# Designing a minibinder against a Legionella acetyltransferase

The target is a GNAT family N-acetyltransferase from Legionella. The site is a mostly helical surface near its N-terminus, where acidic side chains surround a hydrophobic patch. The binder is a 79-residue miniprotein that meets this surface with its first two helices.

Target sequence: MSIEIRKIIEADIPAIMDSISVLEWNREDTVYFQYLQEQEQGLREVFVVFYEGDFAGHVNLIWNPPYQSFSDQGIPEISDLIVLPKFRQKGIATALMDLCETTAKKQSDYCGLGVGLYKDYGPAQSLYMKRGYQLDCLGATTHLKPVKPGTDVFVDDDLLIWLVKKL

Starting binder: MNELAEVAFRFLQNYLRKGKKKPLKRLLTLRRAAKEAKERGLKNAKSEEEREEVERRFGELQKEVEAAIEKQKIEEAKQ

This is the structural model for those sequences.
């Protein structure tokens, strides 16, 4: 069993796009080129995983995240954690989270993340709770803005609840 | 070339030469990836010799990518 985790490079992107296009996720290659630009500027770390030579997943650590509460407190954000379905249950998500937390600890006492609220996010929610993440207690956001009580929101990937962990 | 440029070059070259036939959209991704890997290799070069090697090797790769793009454009136009 061979698992390689390293920072993303330009050469990874065609293969990443091949893997993602099979899953019919609506993501364009420009996302990954932007991630690389931000990584070169020191704003983001992107870790990619190869399992026996095949792209298996990635994660981002964002040093100055767009969620205002985190940026105001200097809390780096773990974001865009993806493990492709056929590579799940092999400890990859755990390894990526370990790397993000170890990396974040070099510059911060805390690490944070947002997690979705519909059923597909259940495993991620469970993982984060087991790892010691706790609610930041500021409520859910949609498109990074607080959800107002009594209003309708779309239950989509932008409806998030926020968790923090002391490292 | 430095190690990072070498890794990028080998990955891109292998991607182009091996595996299944690539649709045009993916070849355009490859073109951008090769261009940006070359730019990073030039930025990181420690000597004129390294710069010349990056220019030579990525230049040949870029020519191969452009040829693959033109071939695929012709192929898709037949459909």
């Amino acid at each position: 069993m061979s698992i390689e985790i390293r920072k993303i490079i330009e050469a990874d992107i065609p293969a990443i796009m091949d893997s993602i296009s099979v899953l019919e996720w609506n993501r364009e290659d420009t996302v990954y080129f932007q991630y690389l630009q931000e990584q070169e500027q020191g704003l983001r770390e992107v870790f990619v995983v190869f399992y026996e030579g095949d792209f298996a997943g990635h994660v981002n650590l964002i040093w100055n995240p767009p969620y205002q509460s985190f940026s105001d407190q200097g809390i780096p954000e773990i974001s865009d954690l993806i493990v492709l379905p056929k590579f799940r249950q092999k400890g990859i998500a755990t390894a990526l989270m370990d790397l993000c937390e170890t990396t974040a600890k070099k510059q911060s006492d805390y690490c944070g993340l947002g997690v979705g609220l519909y059923k597909d996010y259940g495993p991620a929610q469970s993982l984060y709770m087991k790892r010691g993440y706790q609610l930041d207690c500021l409520g859910a956001t949609t498109h990074l803005k607080p959800v107002k009580p009594g209003t309708d929101v779309f239950v989509d990937d932008d409806l998030l609840i926020w968790l923090v962990k002391k490292l | 070339m430095n190690e990072l440029a070498e890794v990028a070059f080998r990955f891109l070259q292998n991607y182009l030469r091996k595996g299944k036939k690539k649709p045009l959209k993916r070849l355009l991704t490859l073109r951008r990836a090769a261009k940006e890997a070359k730019e990073r290799g030039l930025k990181n070069a420690k000597s004129e010799e390294e710069r010349e090697e990056v220019e030579r090797r990525f230049g040949e790769l870029q020519k191969e990518v452009e040829a693959a793009i033109e071939k695929q454009k012709i192929e898709e136009a037949k459909q």

None of these binders has been made or assayed, so all structures and binding effects are predictions. Each mutant carries an edit to the binder and is compared with the current lead, the best design so far.

## 1. Y15->V

Problem: How does the starting design fare with Y15->V, in helix 1?

Solution: The mutant ranks far worse. Tyrosine packs against the target's P14 and D18 and hydrogen-bonds to D18, whereas the valine mutant cannot be placed reliably on the target. A short, branched side chain probably cannot replace the ring's broad surface. The starting design remains the current lead.

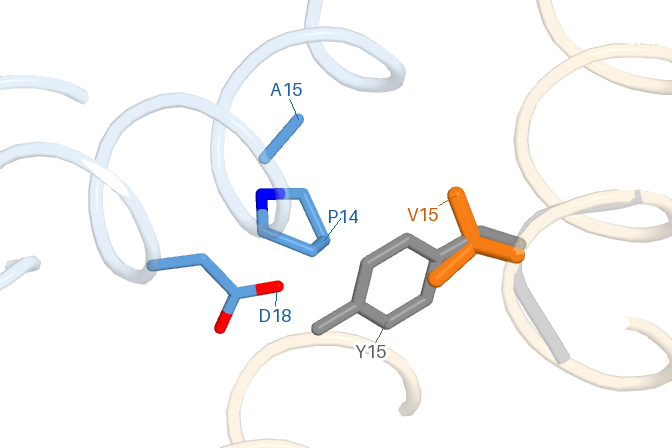
Y15->V laid onto the earlier pose near target P14, A15 and D18, with the old side chain gray, the new one orange and target residues blue. In every panel, a dashed line is a polar contact in that particular model; the text goes by what most predictions agree on, which may be fewer bonds.

## 2. R32->E

Problem: What follows from R32->E, a charge reversal in helix 2?

Solution: The predicted effect is strongly negative. Arginine lies against the target's F33, but with glutamate no dependable binding arrangement emerges. Nearby target residues E28 and D29 are acidic, so repulsion is a plausible cause, along with the shorter side chain. R32 stays.

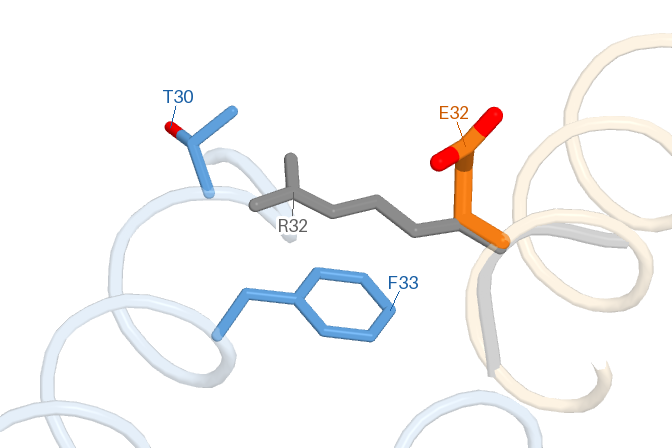
R32->E laid onto the earlier pose, with target T30 and F33.

## 3. L4->I

Problem: What does L4->I, early in helix 1, do to the ranking?

Solution: The mutant ranks about level with the current lead. Leucine only grazes the target's I9, and isoleucine makes no lasting contact, so little seems to be at stake here. The edit is not kept.

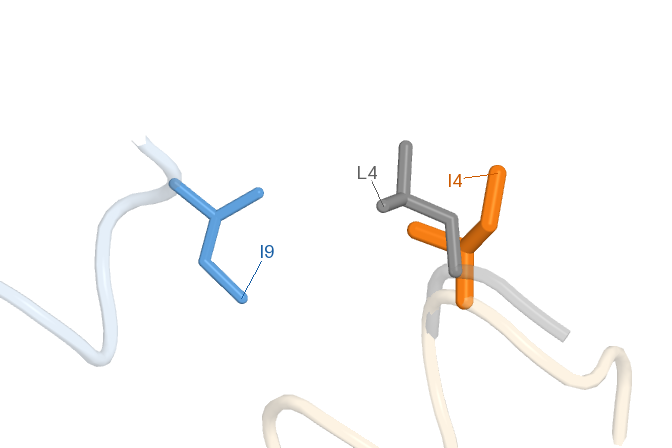
L4->I beside target I9.

## 4. E36->Y

Problem: How does E36->Y, in helix 2, compare with the current lead?

Solution: It outperforms the starting design in silico and becomes the current lead. Glutamate packs only against the target's F33, while tyrosine also reaches E10 and L36. The ring probably covers this patch better, and it removes a negative charge from an acidic neighborhood.

Elsewhere, binder F11 gains contact with target I9, while binder T29, A33 and R40 stop packing against target F33, P14 and E10, respectively.

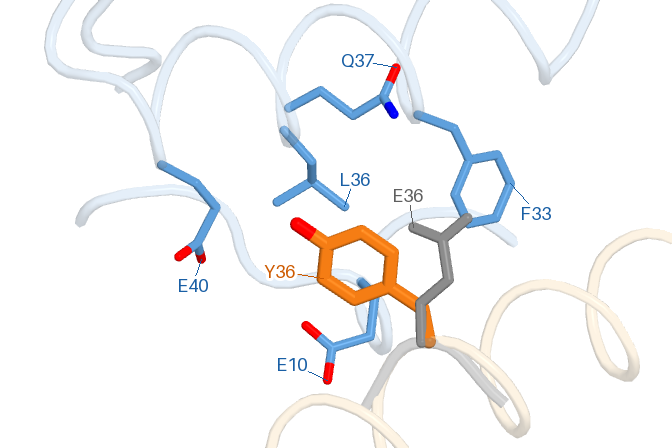
E36->Y among target E10, F33, L36, Q37 and E40.

## 5. Y15->Q

Problem: What happens with Y15->Q, which puts a flexible amide in helix 1?

Solution: The mutant ranks much lower. Glutamine hydrogen-bonds to the backbone of target A11, but gives up tyrosine's packing on target P14 and D18 and its bond to D18. The new polar contact apparently cannot make up for these losses. Y15 is retained.

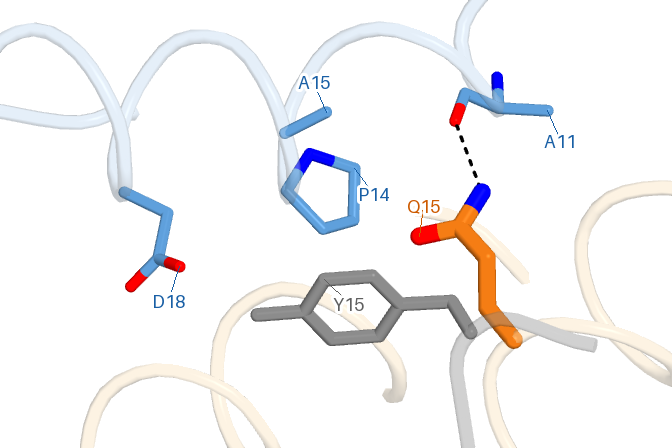
Y15->Q with target A11, P14, A15 and D18.

## 6. A8->S

Problem: How does A8->S, which adds a hydroxyl to helix 1, fare?

Solution: The predicted effect is neutral. Alanine brushes the target's I9, E10 and A11, and serine forms a hydrogen bond to E10. At the edge of an interface, such a bond may merely replace one to water. The current lead is unchanged.

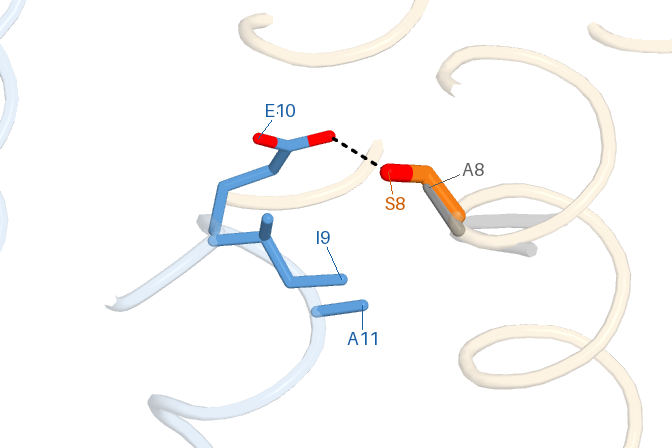
A8->S near target I9, E10 and A11.

## 7. K18->R

Problem: Where does K18->R, in the loop after helix 1, rank?

Solution: It ranks about the same as the current lead. Neither side chain makes sustained contact with the target, and the positive charge is preserved, which fits the outcome. The edit is set aside.

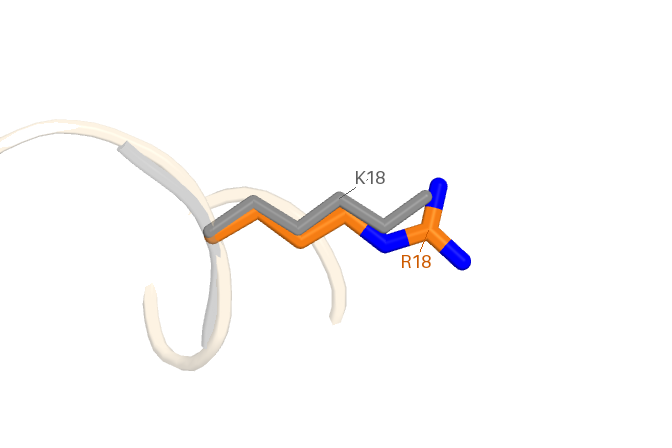
K18->R, with no target residue near enough to be drawn.

## 8. L12->V

Problem: What is the effect of L12->V, a smaller hydrophobic residue in helix 1?

Solution: The mutant underperforms badly in silico. Leucine packs against the target's A11, which valine hardly reaches, although binder L30 gains contact with target P14. Leucine's extra length probably matters, and valine is also less comfortable in a helix. L12 stays.

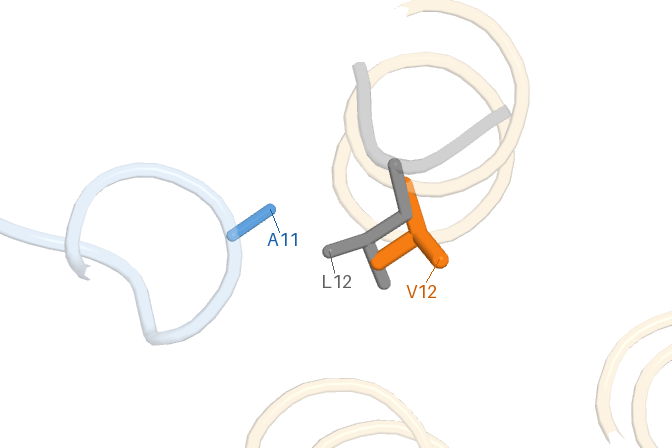
L12->V opposite target A11.

## 9. A33->G

Problem: How does the design respond to A33->G, which removes a methyl group from helix 2?

Solution: It ranks worse. Alanine packs against the target's E10 and F33, whereas glycine only skims them. Losing the methyl probably leaves a gap and makes the helix more flexible. The current lead keeps A33.

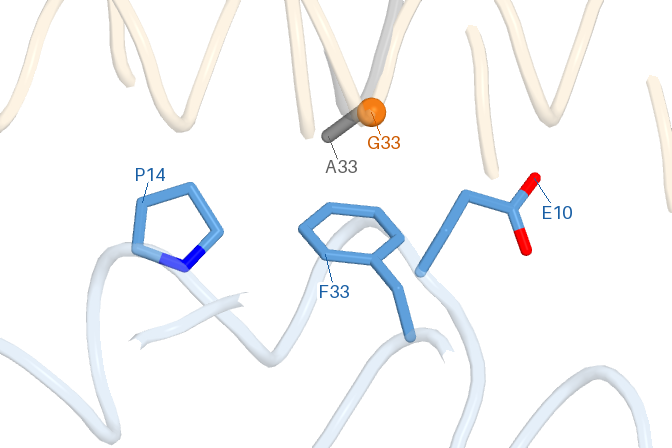
A33->G facing target E10, P14 and F33.

## 10. F11->L

Problem: What comes of F11->L, an aromatic-to-aliphatic edit in helix 1?

Solution: The predicted effect is positive, and the current lead now carries E36->Y + F11->L. Phenylalanine packs against the target's I9 and A11, while leucine keeps only A11. Binder L30 gains contact with target P14.

The smaller side chain may let the helices settle better, but the contacts do not clearly explain the gain, since the same L30 contact also appears with L12->V.

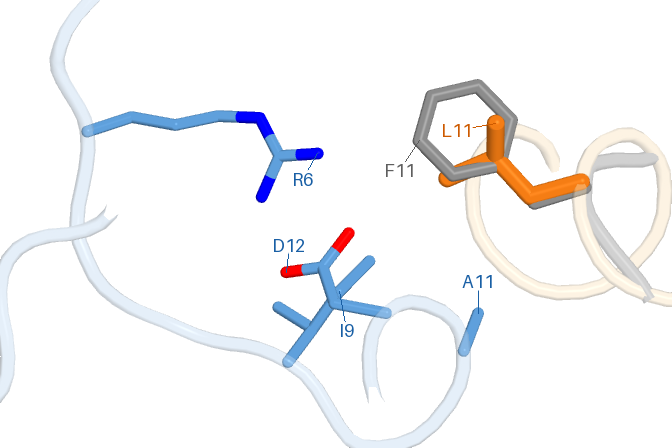
F11->L near target R6, I9, A11 and D12.

## 11. L12->K

Problem: How does L12->K, which brings a positive charge into helix 1, rank?

Solution: Far lower than the current lead. Leucine's packing on target A11 disappears, and lysine finds no stable partner. Binder R10 now packs on target A11 but comes close to the like-charged target R6, and binder R32 forms a salt bridge with target D29.

Together with the valine mutant, this suggests that position 12 needs both reach and a nonpolar tip. L12 is retained.

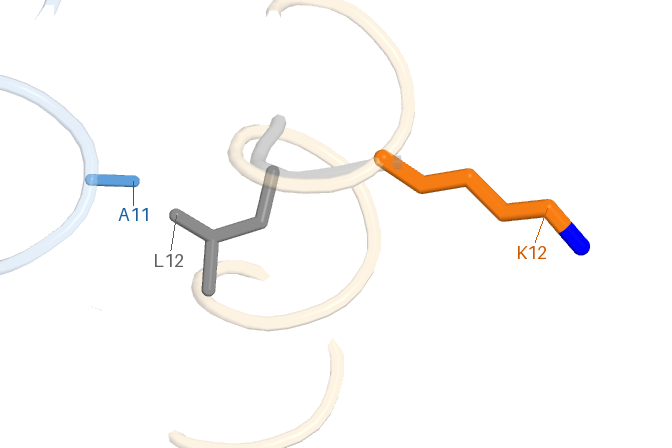
L12->K opposite target A11.

## 12. Y15->F

Problem: What happens when Y15->F removes the hydroxyl from this helix 1 residue?

Solution: The mutant performs about as well as the current lead in silico. Phenylalanine loses the hydrogen bond to target D18, but still packs on target P14 and D18 and adds A15. Binder A33 loses contact with target E10.

Set beside valine and glutamine, this suggests that the ring matters more than the hydroxyl. With no gain, Y15 stays.

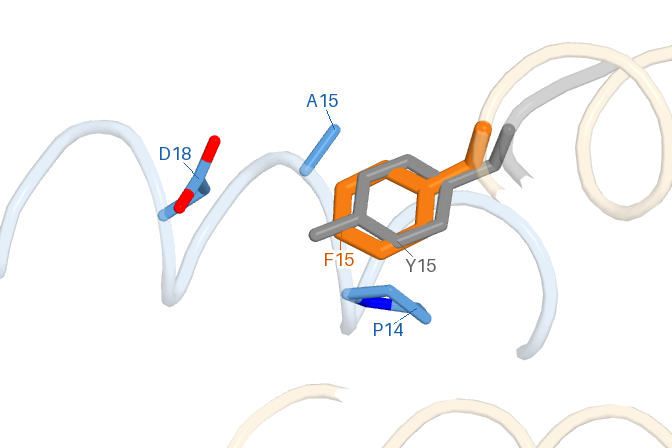
Y15->F against target P14, A15 and D18.

## 13. Y15->S

Problem: How does Y15->S, with a hydroxyl on a much shorter side chain, compare?

Solution: The predicted effect is negative. Serine scarcely meets target P14 and loses tyrosine's contacts with D18. Binder R26 stops packing on both residues, and binder A33 on target E10, although binder K22 gains a salt bridge to target D18.

The missing ring again seems responsible, though the contacts do not settle why serine costs less than valine or glutamine. The edit is dropped.

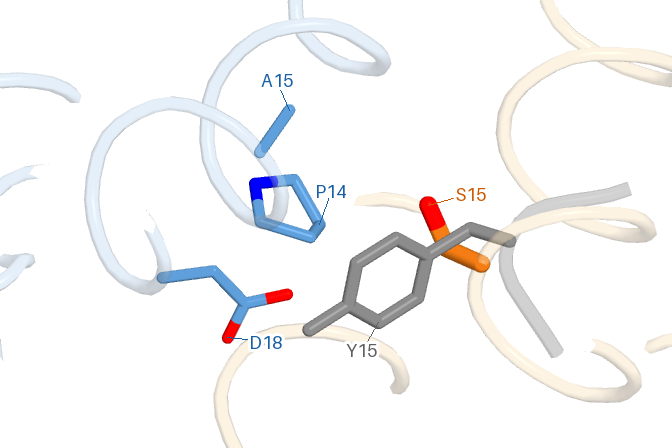
Y15->S with target P14, A15 and D18.

## 14. R26->N

Problem: What is the outcome of R26->N, a shorter, uncharged residue in helix 2?

Solution: The ranking is essentially unchanged. Arginine packs on the target's P14, M17 and D18 and forms a salt bridge with D18, while asparagine only hydrogen-bonds to D18. Binder R32 gains a salt bridge to target D29, and binder A33 loses contact with target E10.

The new polar contacts may compensate, or arginine may contribute less than its contacts suggest. The current lead keeps R26.

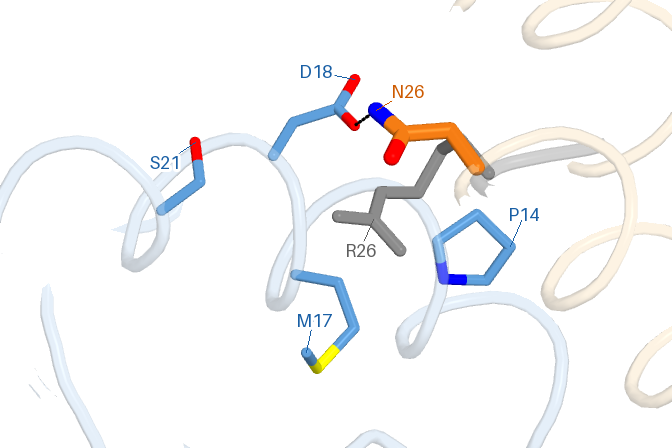
R26->N near target P14, M17, D18 and S21.

## 15. L11->A

Problem: How does L11->A, which trims a helix 1 side chain to a methyl, fare?

Solution: The mutant underperforms in silico. Leucine packs against the target's A11, but alanine makes only glancing contact. Binder Y36 loses target L36, while binder T29 and R40 regain packing on target F33 and E10, respectively. Alanine is probably too small to fill this space, and L11 stays.

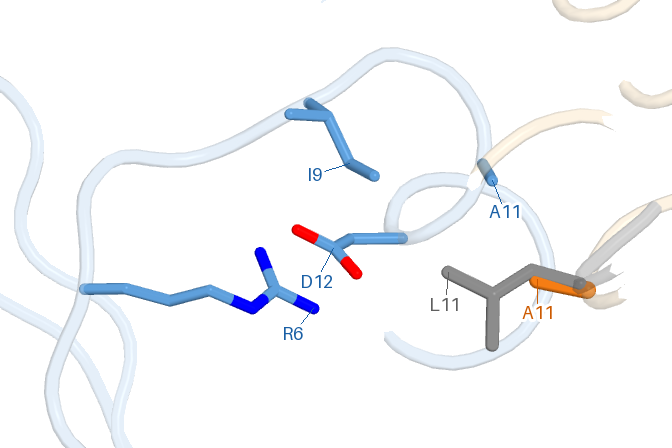
L11->A near target R6, I9, A11 and D12.

## 16. A33->D

Problem: What does A33->D, an acidic residue in helix 2, do?

Solution: It ranks far worse. Alanine packs on the target's E10, P14 and F33 in the current lead. The mutant adopts a different pose, with aspartate against target M1 and hydrogen-bonded to S2, including its backbone. Burying a carboxylate beside target E10 is probably too costly for the original pose. The edit is discarded.

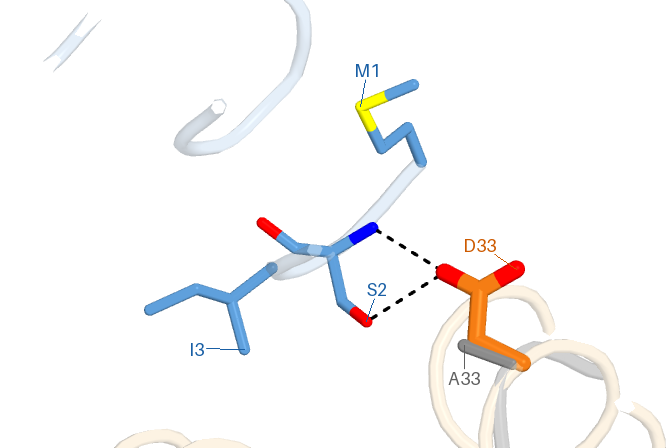
A33->D with target M1, S2 and I3, the old binder laid onto the new pose.

## 17. A33->M

Problem: Where does A33->M, a longer nonpolar residue in helix 2, rank?

Solution: The mutant ranks much lower. Methionine keeps alanine's contacts with target E10, P14 and F33 and adds I13. However, binder T29 loses target I13, and binder L30 loses target P14, as though the bulk props the helix away. Taken with glycine and aspartate, this points to a space suited to a methyl group. A33 is retained.

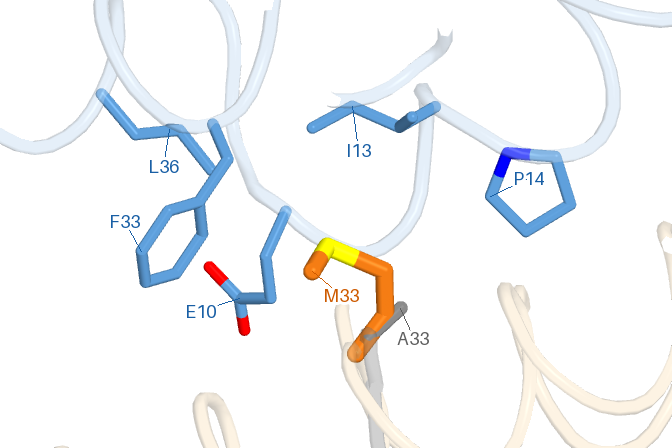
A33->M among target E10, I13, P14, F33 and L36.

## 18. L11->P

Problem: What is the effect of L11->P, within helix 1?

Solution: The predicted effect is negative. Like leucine, proline packs on target A11, but binder Y15 stops packing on target D18, and binder L30 on target P14. New contacts do not compensate: binder A8 packs on target E10, binder R32 pairs with target D29, and binder Y36 hydrogen-bonds to the backbone of target L36.

Proline lacks a backbone amide hydrogen and probably distorts the helix. L11 stays.

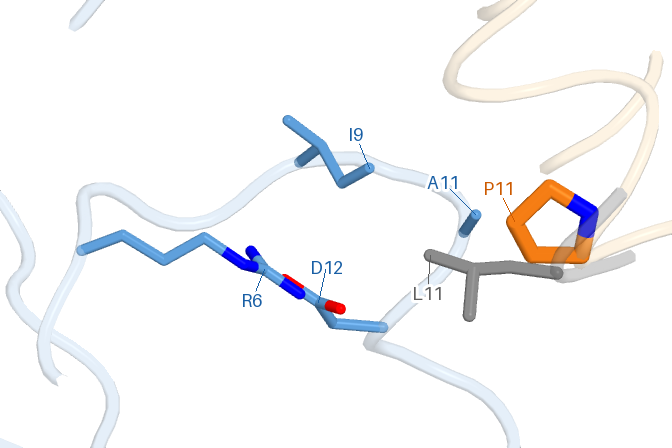
L11->P near target R6, I9, A11 and D12.

## The final design

The best design carries E36->Y + F11->L and ranks far better than the start, with a confidently predicted interface. In its final model, binder Y36 packs on target E10 and L36 and hydrogen-bonds to target E40.

Final binder: MNELAEVAFRLLQNYLRKGKKKPLKRLLTLRRAAKYAKERGLKNAKSEEEREEVERRFGELQKEVEAAIEKQKIEEAKQ

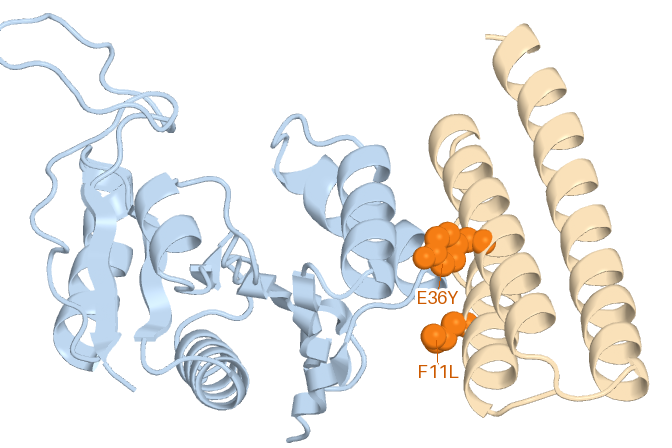
The whole final complex, with the target pale blue, the binder pale orange and side chains that differ from the start as orange spheres.

## What this target wants from a binder

On binder helix 1, the predictions favor leucines at positions 11 and 12, both against target A11, and an aromatic ring at position 15 over target P14 and D18. Tyrosine and phenylalanine serve about equally there.

On helix 2, they favor alanine at position 33, fitted against target E10, P14 and F33, and tyrosine over glutamate at 36. Arginine is preferred to glutamate at 32, beside target F33. Position 26 accepts arginine or asparagine as a partner for target D18, while peripheral positions 4, 8 and 18 tolerate the conservative edits tried.

Binder K25, T29 and R40 make polar contacts with target E28, D29 and E10, respectively, and binder L30 and A37 add packing, but their importance is untested.

The predictions argue against acidic residues at binder positions 32, 33 and 36, glycine or bulk at 33, and losing the ring at 15. They also disfavor shortening or charging position 12, and placing alanine or proline at 11. Overall, they favor closely fitted nonpolar side chains over extra hydrogen bonds.